Designing a minibinder against a Corynebacterium methyltransferase domain

A surface that mixes aromatic rings, charged side chains and glycine-rich loops poses a chemical problem: a binder must cover its nonpolar parts without stranding polar groups away from water. The target here, a methyltransferase domain-containing protein from Corynebacterium, presents such a site. All structures and binding effects described are computed predictions, not experimental measurements.

Target sequence: MPEHSHKGHRGSAPSAQEMEERYRATAQVWSGSPNATLVDYVSDLPAGTALDIGCGEGADAQWLHENGWQVLGIDFAPTAVARTRARGVPAEVATFDEFSHAPFDLVTVHYGSVRATAEEVALLEKLVAPGGTLLYVHHDMESEEIAMPEWLAENLTELTVQTLRRSPRHVASGAGAHHTSDVVLVAKRR

Starting design, a 65-residue minibinder with three helices: MEFEELFEAVKEYAEAAYGVELEEEFIEELKEFTREALEERLSPDDLEYSFHGFMFYWMFYKRKR

Co-folded model of the target and the binder:
């Protein structure tokens, strides 16, 4: 990673080594396991090409790779892309709405920021190849800005909804108080 | 894991992965999240899930206001 103007700060600027230690500490608190929804809903699909939008730590992308998919991860955060690449999976710093690529047999989105507009829905649908699948999972939360799965299901124009289901997630009280389940959308392109 | 270790880890991740501004209100909310996660002894998987849910809440419900 490029060093930038940390020189000259008296003793308070984090060094590259200090930043790496903090990043490593974050990695130690995460499980590194793929989302259960990915495993549950993708295991029976024939492998092909896959796009993981918001690839994050790369666990989902790695699982796809290990299960025969030709996967590409994208994330707006350079550290996410670096971690995904470190797992041996191709990844790019990109957002899906500025991303130009041939469509994929599988497009996965977990907890994403696709906006609730016809324009962004169309951009997302174009990434799904004919006969392909969209797996779209989000927290069961209300939003006027973000395309939540139930809203997205009602606003797809090129894909047909196969599954729209709440998936309870048990989390102890307190830290998870803002949500208690996910909503899973599976849609196919004709 | 100690409070400070977890708090610094999730703070660094929030900044790096979400680009959040570390304003005082965010810091206070993140400390509360951290305290609750430790009190509940969340597994690494539940901690990761809950943290991303918290960040989504902050970014798209609180910050919008």
């Amino acid at each position: 990673m490029p060093e930038h103007s940390h020189k000259g700060h008296r003793g308070s600027a984090p060094s590259a080594q200090e930043m790496e230690e903090r990043y490593r500490a974050t990695a130690q608190v995460w499980s590194g396991s793929p989302n259960a929804t990915l495993v549950d809903y993708v295991s029976d699909l024939p492998a092909g090409t896959a796009l993981d939008i918001g690839c994050g730590e790369g666990a989902d992308a790695q699982w796809l790779h290990e299960n025969g998919w030709q996967v590409l991860g994208i994330d707006f955060a350079p550290t996410a892309v670096a971690r995904t690449r470190a797992r041996g999976v191709p990844a790019e710093v990109a957002t899906f709405d500025e991303f130009s690529h041939a469509p994929f047999d599988l497009v996965t989105v977990h907890y994403g920021s696709v906006r609730a507009t016809a324009e962004e829905v169309a951009l997302l649908e174009k990434l799904v190849a004919p006969g392909g699948t969209l797996l779209y999972v989000h927290h069961d939360m209300e939003s006027e800005e973000i395309a939540m799965p139930e809203w997205l299901a009602e606003n797809l124009t090129e894909l047909t909804v196969q599954t729209l289901r709440r998936s309870p997630r048990h989390v102890a009280s307190g830290a998870g108080a803002h949500h208690t389940s996910d909503v899973v959308l599976v849609a196919k392109r004709r | 894991m100690e409070f400070e270790e977890l708090f610094e880890a999730v703070k660094e991740y929030a900044e790096a992965a979400y680009g959040v501004e570390l304003e005082e209100e965010f810091i206070e909310e993140l400390k509360e999240f951290t305290r609750e996660a430790l009190e509940e002894r969340l597994s690494p998987d539940d901690l990761e899930y809950s943290f991303h849910g918290f960040m989504f809440y902050w970014m798209f419900y609180k910050r919008k206001r």

Each candidate is made from the best design so far and compared with it. Edits always name binder residues.

Glu12Phe, in helix 1, ranks better than the start and is kept. The starting design has no reliably modelled placement, so its contacts cannot be compared. The new ring lies against target Met19, Arg22, Tyr23 and Thr26, whose nonpolar portions plausibly suit phenylalanine better than a carboxylate.

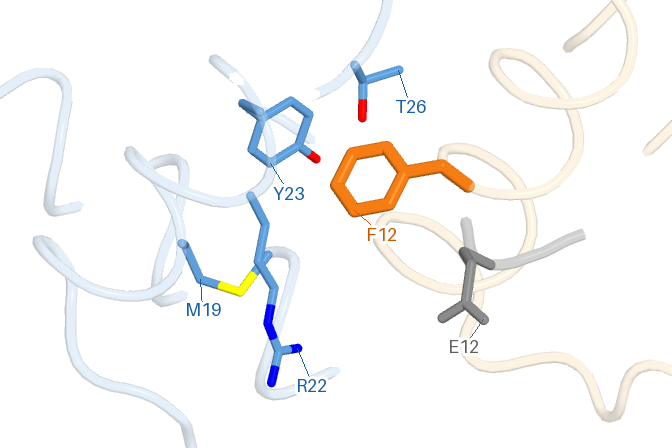
Glu12Phe, with the old side chain in gray, the new in orange, and target Met19, Arg22, Tyr23 and Thr26 in blue. These views use one predicted model apiece and draw its polar contacts as dashes; the text counts only contacts that most of the models share.

Phe56His, in helix 3, leaves the ranking about the same and is set aside. Phenylalanine contacts target His138, His139, Met141 and Met148, whereas histidine meets Tyr111 and His139, hydrogen bonding to the latter. That bond may offset lost packing and the lost hydrogen bonding from binder Glu40 to target Ser173.

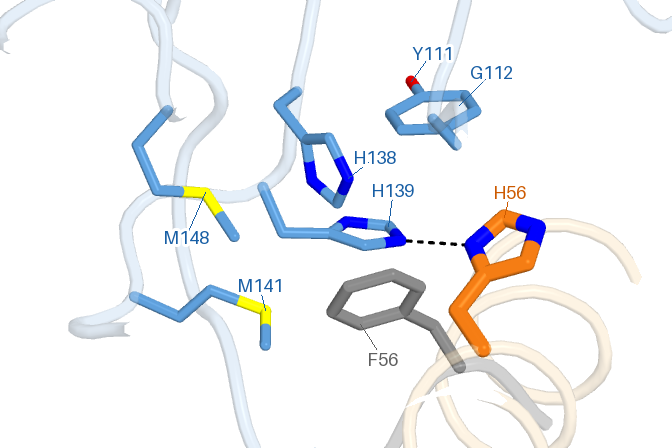
Phe56His beside target Tyr111, His138, His139, Met141 and Met148.

Tyr13Arg in helix 1, together with His52Ser in helix 3, gives a large predicted gain, and both are carried forward. Arginine gives up tyrosine's contact with target Tyr23, stays against Trp30 and adds a salt bridge to Glu57. Serine hydrogen bonds to target His139, where histidine had no lasting partner. Both new polar interactions could help, but their contributions cannot be separated.

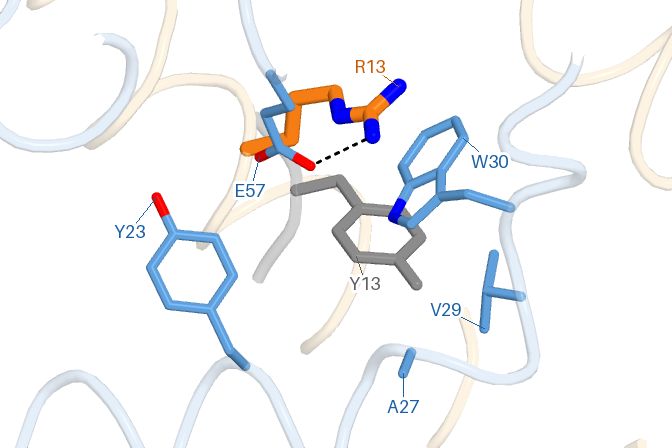
Tyr13Arg beside target Tyr23, Trp30 and Glu57.

Val10Met in helix 1 and Leu42Ile in a loop are jointly disfavored by the calculation and dropped. Methionine rests on target Trp30 as valine does, while isoleucine loses leucine's faint contact with target Ala172. These small differences do not explain the result.

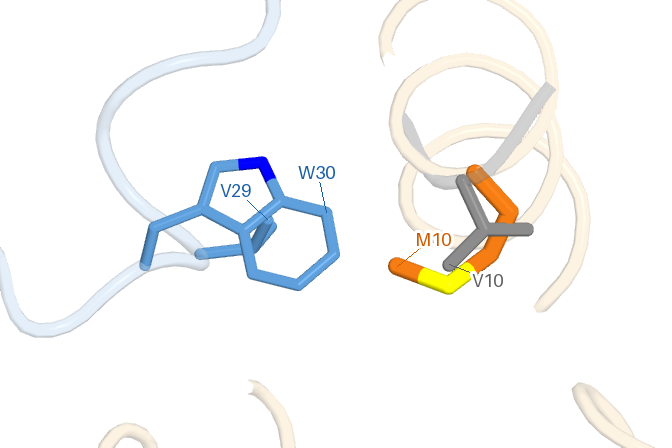
Val10Met beside target Val29 and Trp30.

Ala17Met, in helix 1, is predicted to strengthen binding and is retained. Alanine only grazes target Phe76, Ala77 and Thr79; methionine settles against Glu57, Thr79 and Ala80, probably filling space left open. Binder Ala16 meanwhile exchanges its backbone hydrogen bond to target Thr79 for packing.

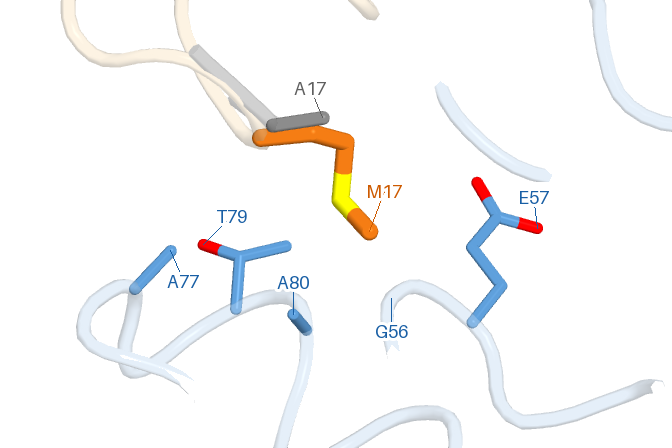
Ala17Met beside target Glu57, Ala77, Thr79 and Ala80.

At the same position, Met17Ile makes no clear difference, so methionine stays. Isoleucine reaches the same target residues, Glu57, Thr79 and Ala80, suggesting that nonpolar bulk matters here more than exact shape.

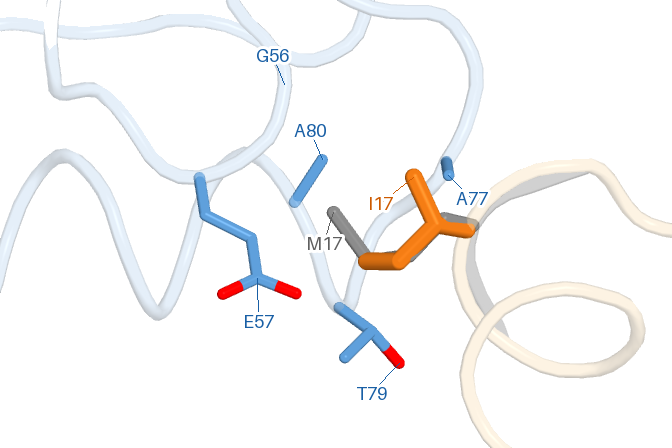
Met17Ile beside target Glu57, Thr79 and Ala80.

Glu48His, in helix 3, is neutral in the calculation and is not adopted. Either side chain lies against target Trp30, a contact that apparently does not require a negative charge.

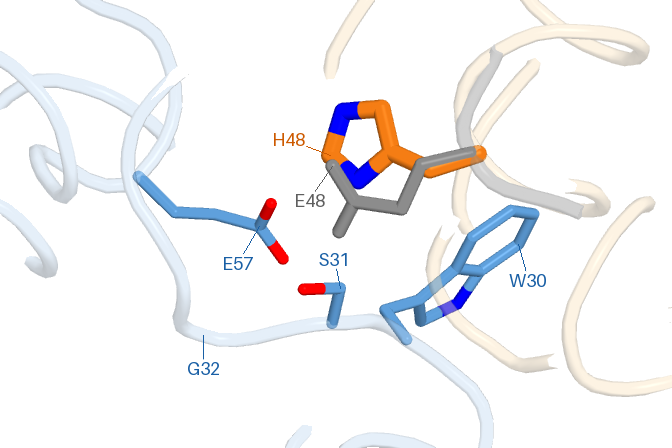
Glu48His beside target Trp30, Ser31 and Glu57.

A candidate combining Glu5Asn in helix 1 with Lys64His in helix 3 ranks level with the best design so far and is set aside. The shorter asparagine loses glutamate's hydrogen bond to target Gln28. Histidine brushes target Glu145, where lysine had no persistent contact. Both positions seem peripheral.

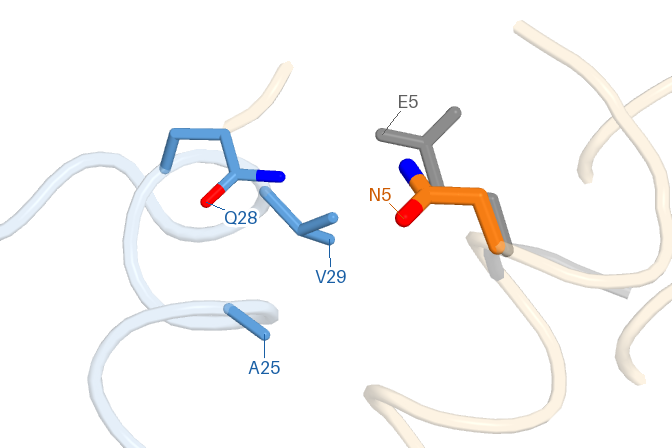
Glu5Asn beside target Ala25, Gln28 and Val29.

Tyr61Val and Lys64Arg, both in helix 3, are favored by the calculation and kept together. Valine, like tyrosine, only skims target Glu142, and neither lysine nor arginine engages the target steadily. Binder Glu48 gains a hydrogen bond to target Ser31, so the benefit may be indirect; the edited residues' own contacts do not account for it.

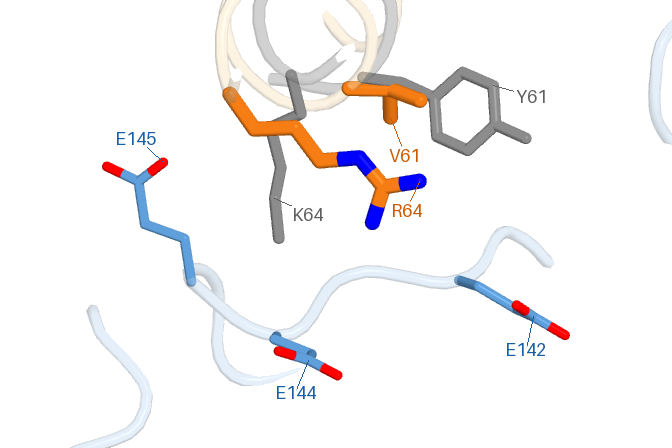
Tyr61Val and Lys64Arg with target Glu142, Glu144 and Glu145.

With Phe12Ala and Arg13Lys in helix 1, predicted binding is essentially unchanged, and neither is adopted. Alanine keeps contact with target Arg22 but loses Met19 and Tyr23. Lysine preserves arginine's packing on target Trp30 and its salt bridge to Glu57, and also reaches Tyr23. Binder Ala16 and Met17 now touch target Met19 and Tyr23, respectively, so neighbors may compensate for the missing ring.

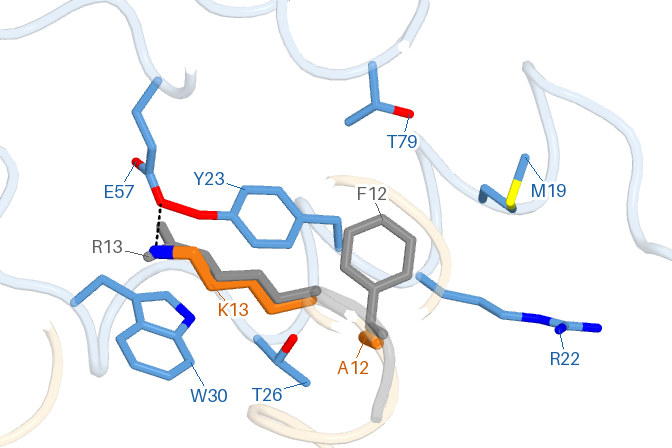
Phe12Ala and Arg13Lys with target Met19, Arg22, Tyr23, Trp30 and Glu57.

Pairing Ala9Val in helix 1 with Leu47Tyr in helix 3 brings a large predicted loss, and the pair is discarded. Binder position 9 shifts from target Thr26 and Val29 to Arg22 and Thr26, while position 47 leaves target Trp30 for Val29. Binder Asp45 also loses its backbone hydrogen bond to target Arg169. Both replacements are bulkier, and either might disturb how the helices sit.

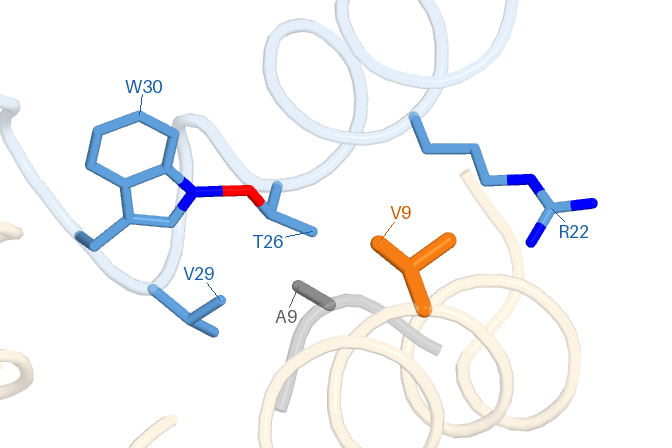
Ala9Val beside target Arg22, Thr26, Val29 and Trp30.

Phe33Met, in helix 2, ranks about the same and is not kept. The ring rests on target Ala175, which methionine scarcely reaches, and binder Glu48 loses its hydrogen bond to the backbone of target Ser31. Close packing on Ala175 appears dispensable.

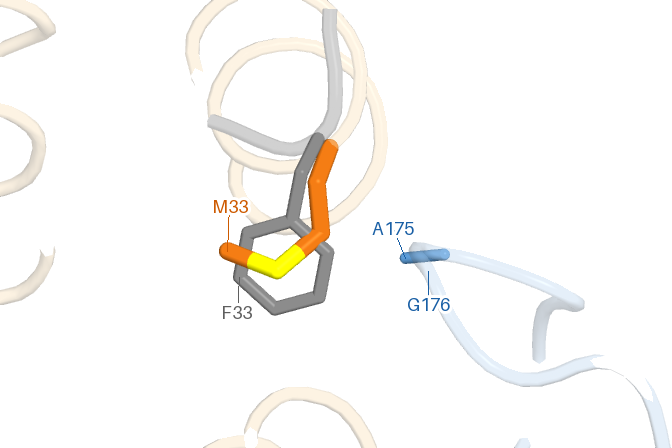
Phe33Met beside target Ala175 and Gly176.

Met17Lys in helix 1 and Asp45Lys in helix 3 are together predicted to weaken binding greatly, and both are dropped. Lysine at position 17 trades packing on target Glu57, Thr79 and Ala80 for glancing contact with Gly56, Phe76 and Ala77. At position 45, the hydrogen bond to target Ser31 and the backbone hydrogen bond to target Arg169 disappear, as does binder Asp46's salt bridge to that arginine. The cause could be charge where nonpolar bulk fits, repulsion near Arg169, or both.

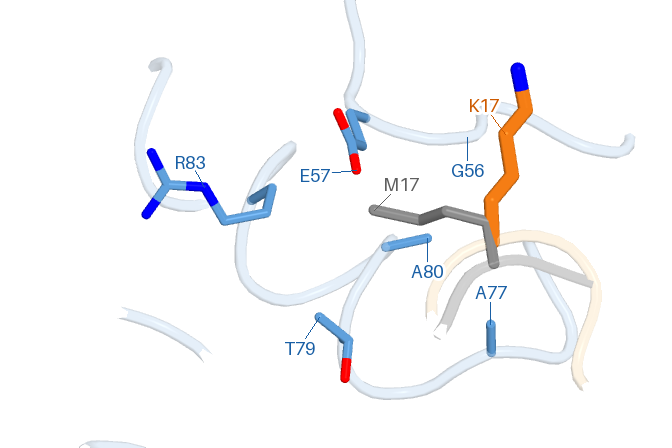
Met17Lys beside target Gly56, Glu57, Ala77, Thr79 and Ala80.

The candidate carrying Tyr49Asp and Ser52Gly in helix 3 ranks far worse and is discarded. Tyrosine nestles among target Tyr111, His139, Arg169, Val171, His179 and Asp182, hydrogen bonding to His179 and Asp182. Aspartate merely grazes Arg169, and glycine loses serine's hydrogen bond to target His139. Losing the tyrosine's network is a likely cause, although glycine may also loosen the helix, and neither edit is tested alone.

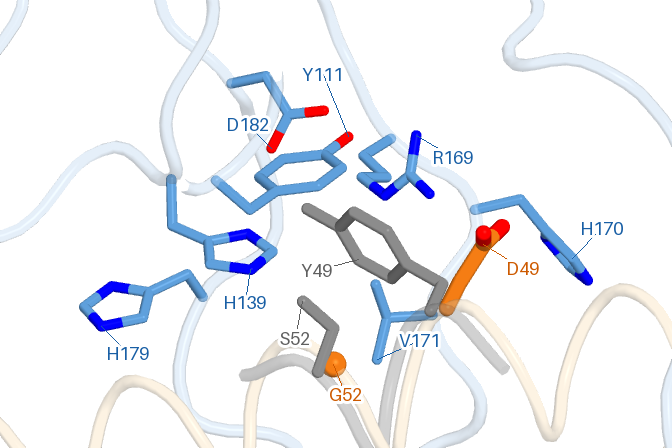
Tyr49Asp and Ser52Gly with target Tyr111, His139, Arg169, Val171, His179 and Asp182.

Glu36Thr in helix 2 with Gly53Leu in helix 3 yields no clear predicted change, so neither is retained. Threonine keeps contact with target Gly174 but not Ala175. Leucine replaces glycine's backbone hydrogen bond to target His139 with packing on His139 and Met141. This may balance polar links lost from binder Asp45 and Asp46 to target Arg169, and from binder Glu48 to target Ser31.

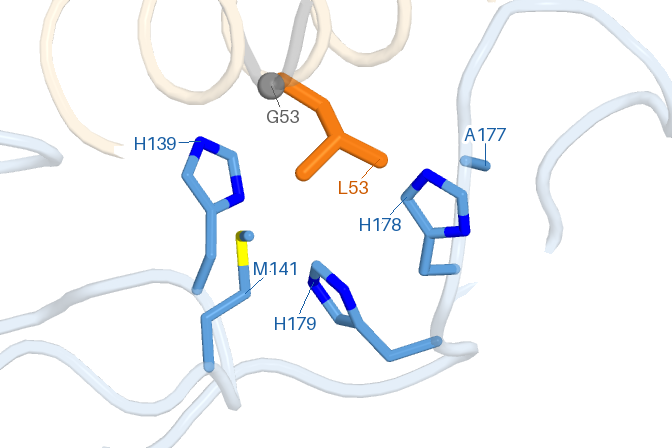
Gly53Leu beside target His139, Met141 and His179.

Val10Leu in helix 1 and Phe56Thr in helix 3 leave the ranking much as it was and are set aside. Leucine maintains valine's contact with target Trp30. Threonine keeps target His138 and Met141 and adds His139, but loses Ile146 and Met148. A new backbone hydrogen bond from binder Phe60 to target Ser143 may help compensate.

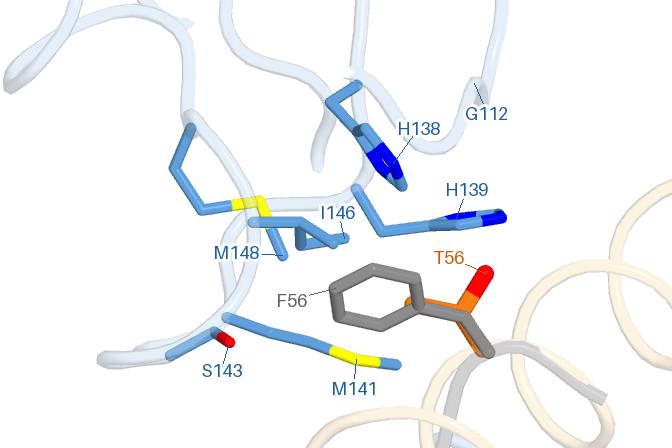
Phe56Thr beside target His138, His139, Met141, Ile146 and Met148.

The best design overall carries Glu12Phe, Tyr13Arg, Ala17Met, His52Ser, Tyr61Val and Lys64Arg. It ranks far better than the start, and its interface is predicted with confidence.

Final sequence: MEFEELFEAVKFRAEAMYGVELEEEFIEELKEFTREALEERLSPDDLEYSFSGFMFYWMFVKRRR

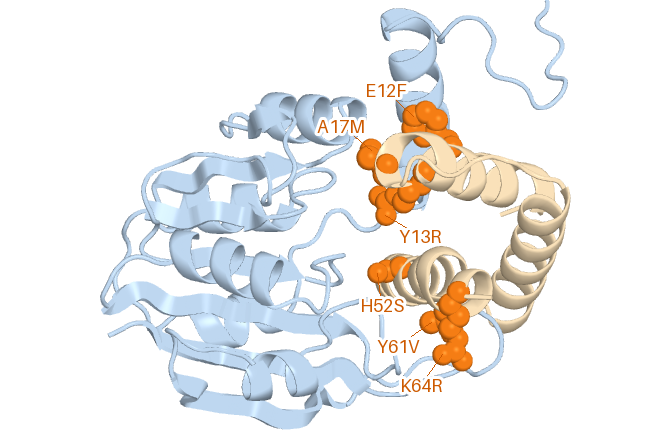
The final complex, with the target in pale blue, the binder in pale orange and side chains that differ from the start as orange spheres.

The predictions favor a binder that engages this target mainly through helices 1 and 3. In helix 1, they favor phenylalanine over glutamate at position 12, although alanine serves when paired with Lys13. Position 13 suits a long, positive side chain that lies along target Trp30 and pairs with Glu57. Position 17 suits nonpolar bulk, methionine or isoleucine, against target Thr79 and Ala80.

In helix 3, the favored arrangement has binder Asp45 at target Ser31 and Arg169, binder Leu47 on target Trp30, binder Tyr49 bonded to target His179 and Asp182, and the small, polar binder Ser52 at target His139. Binder positions 33, 48 and 56 tolerate the replacements tried.

What to avoid is inferred from paired edits. The calculation most strongly disfavors added bulk at positions 9 and 47, lysines at 17 and 45, and removal of the tyrosine at 49 together with the serine at 52.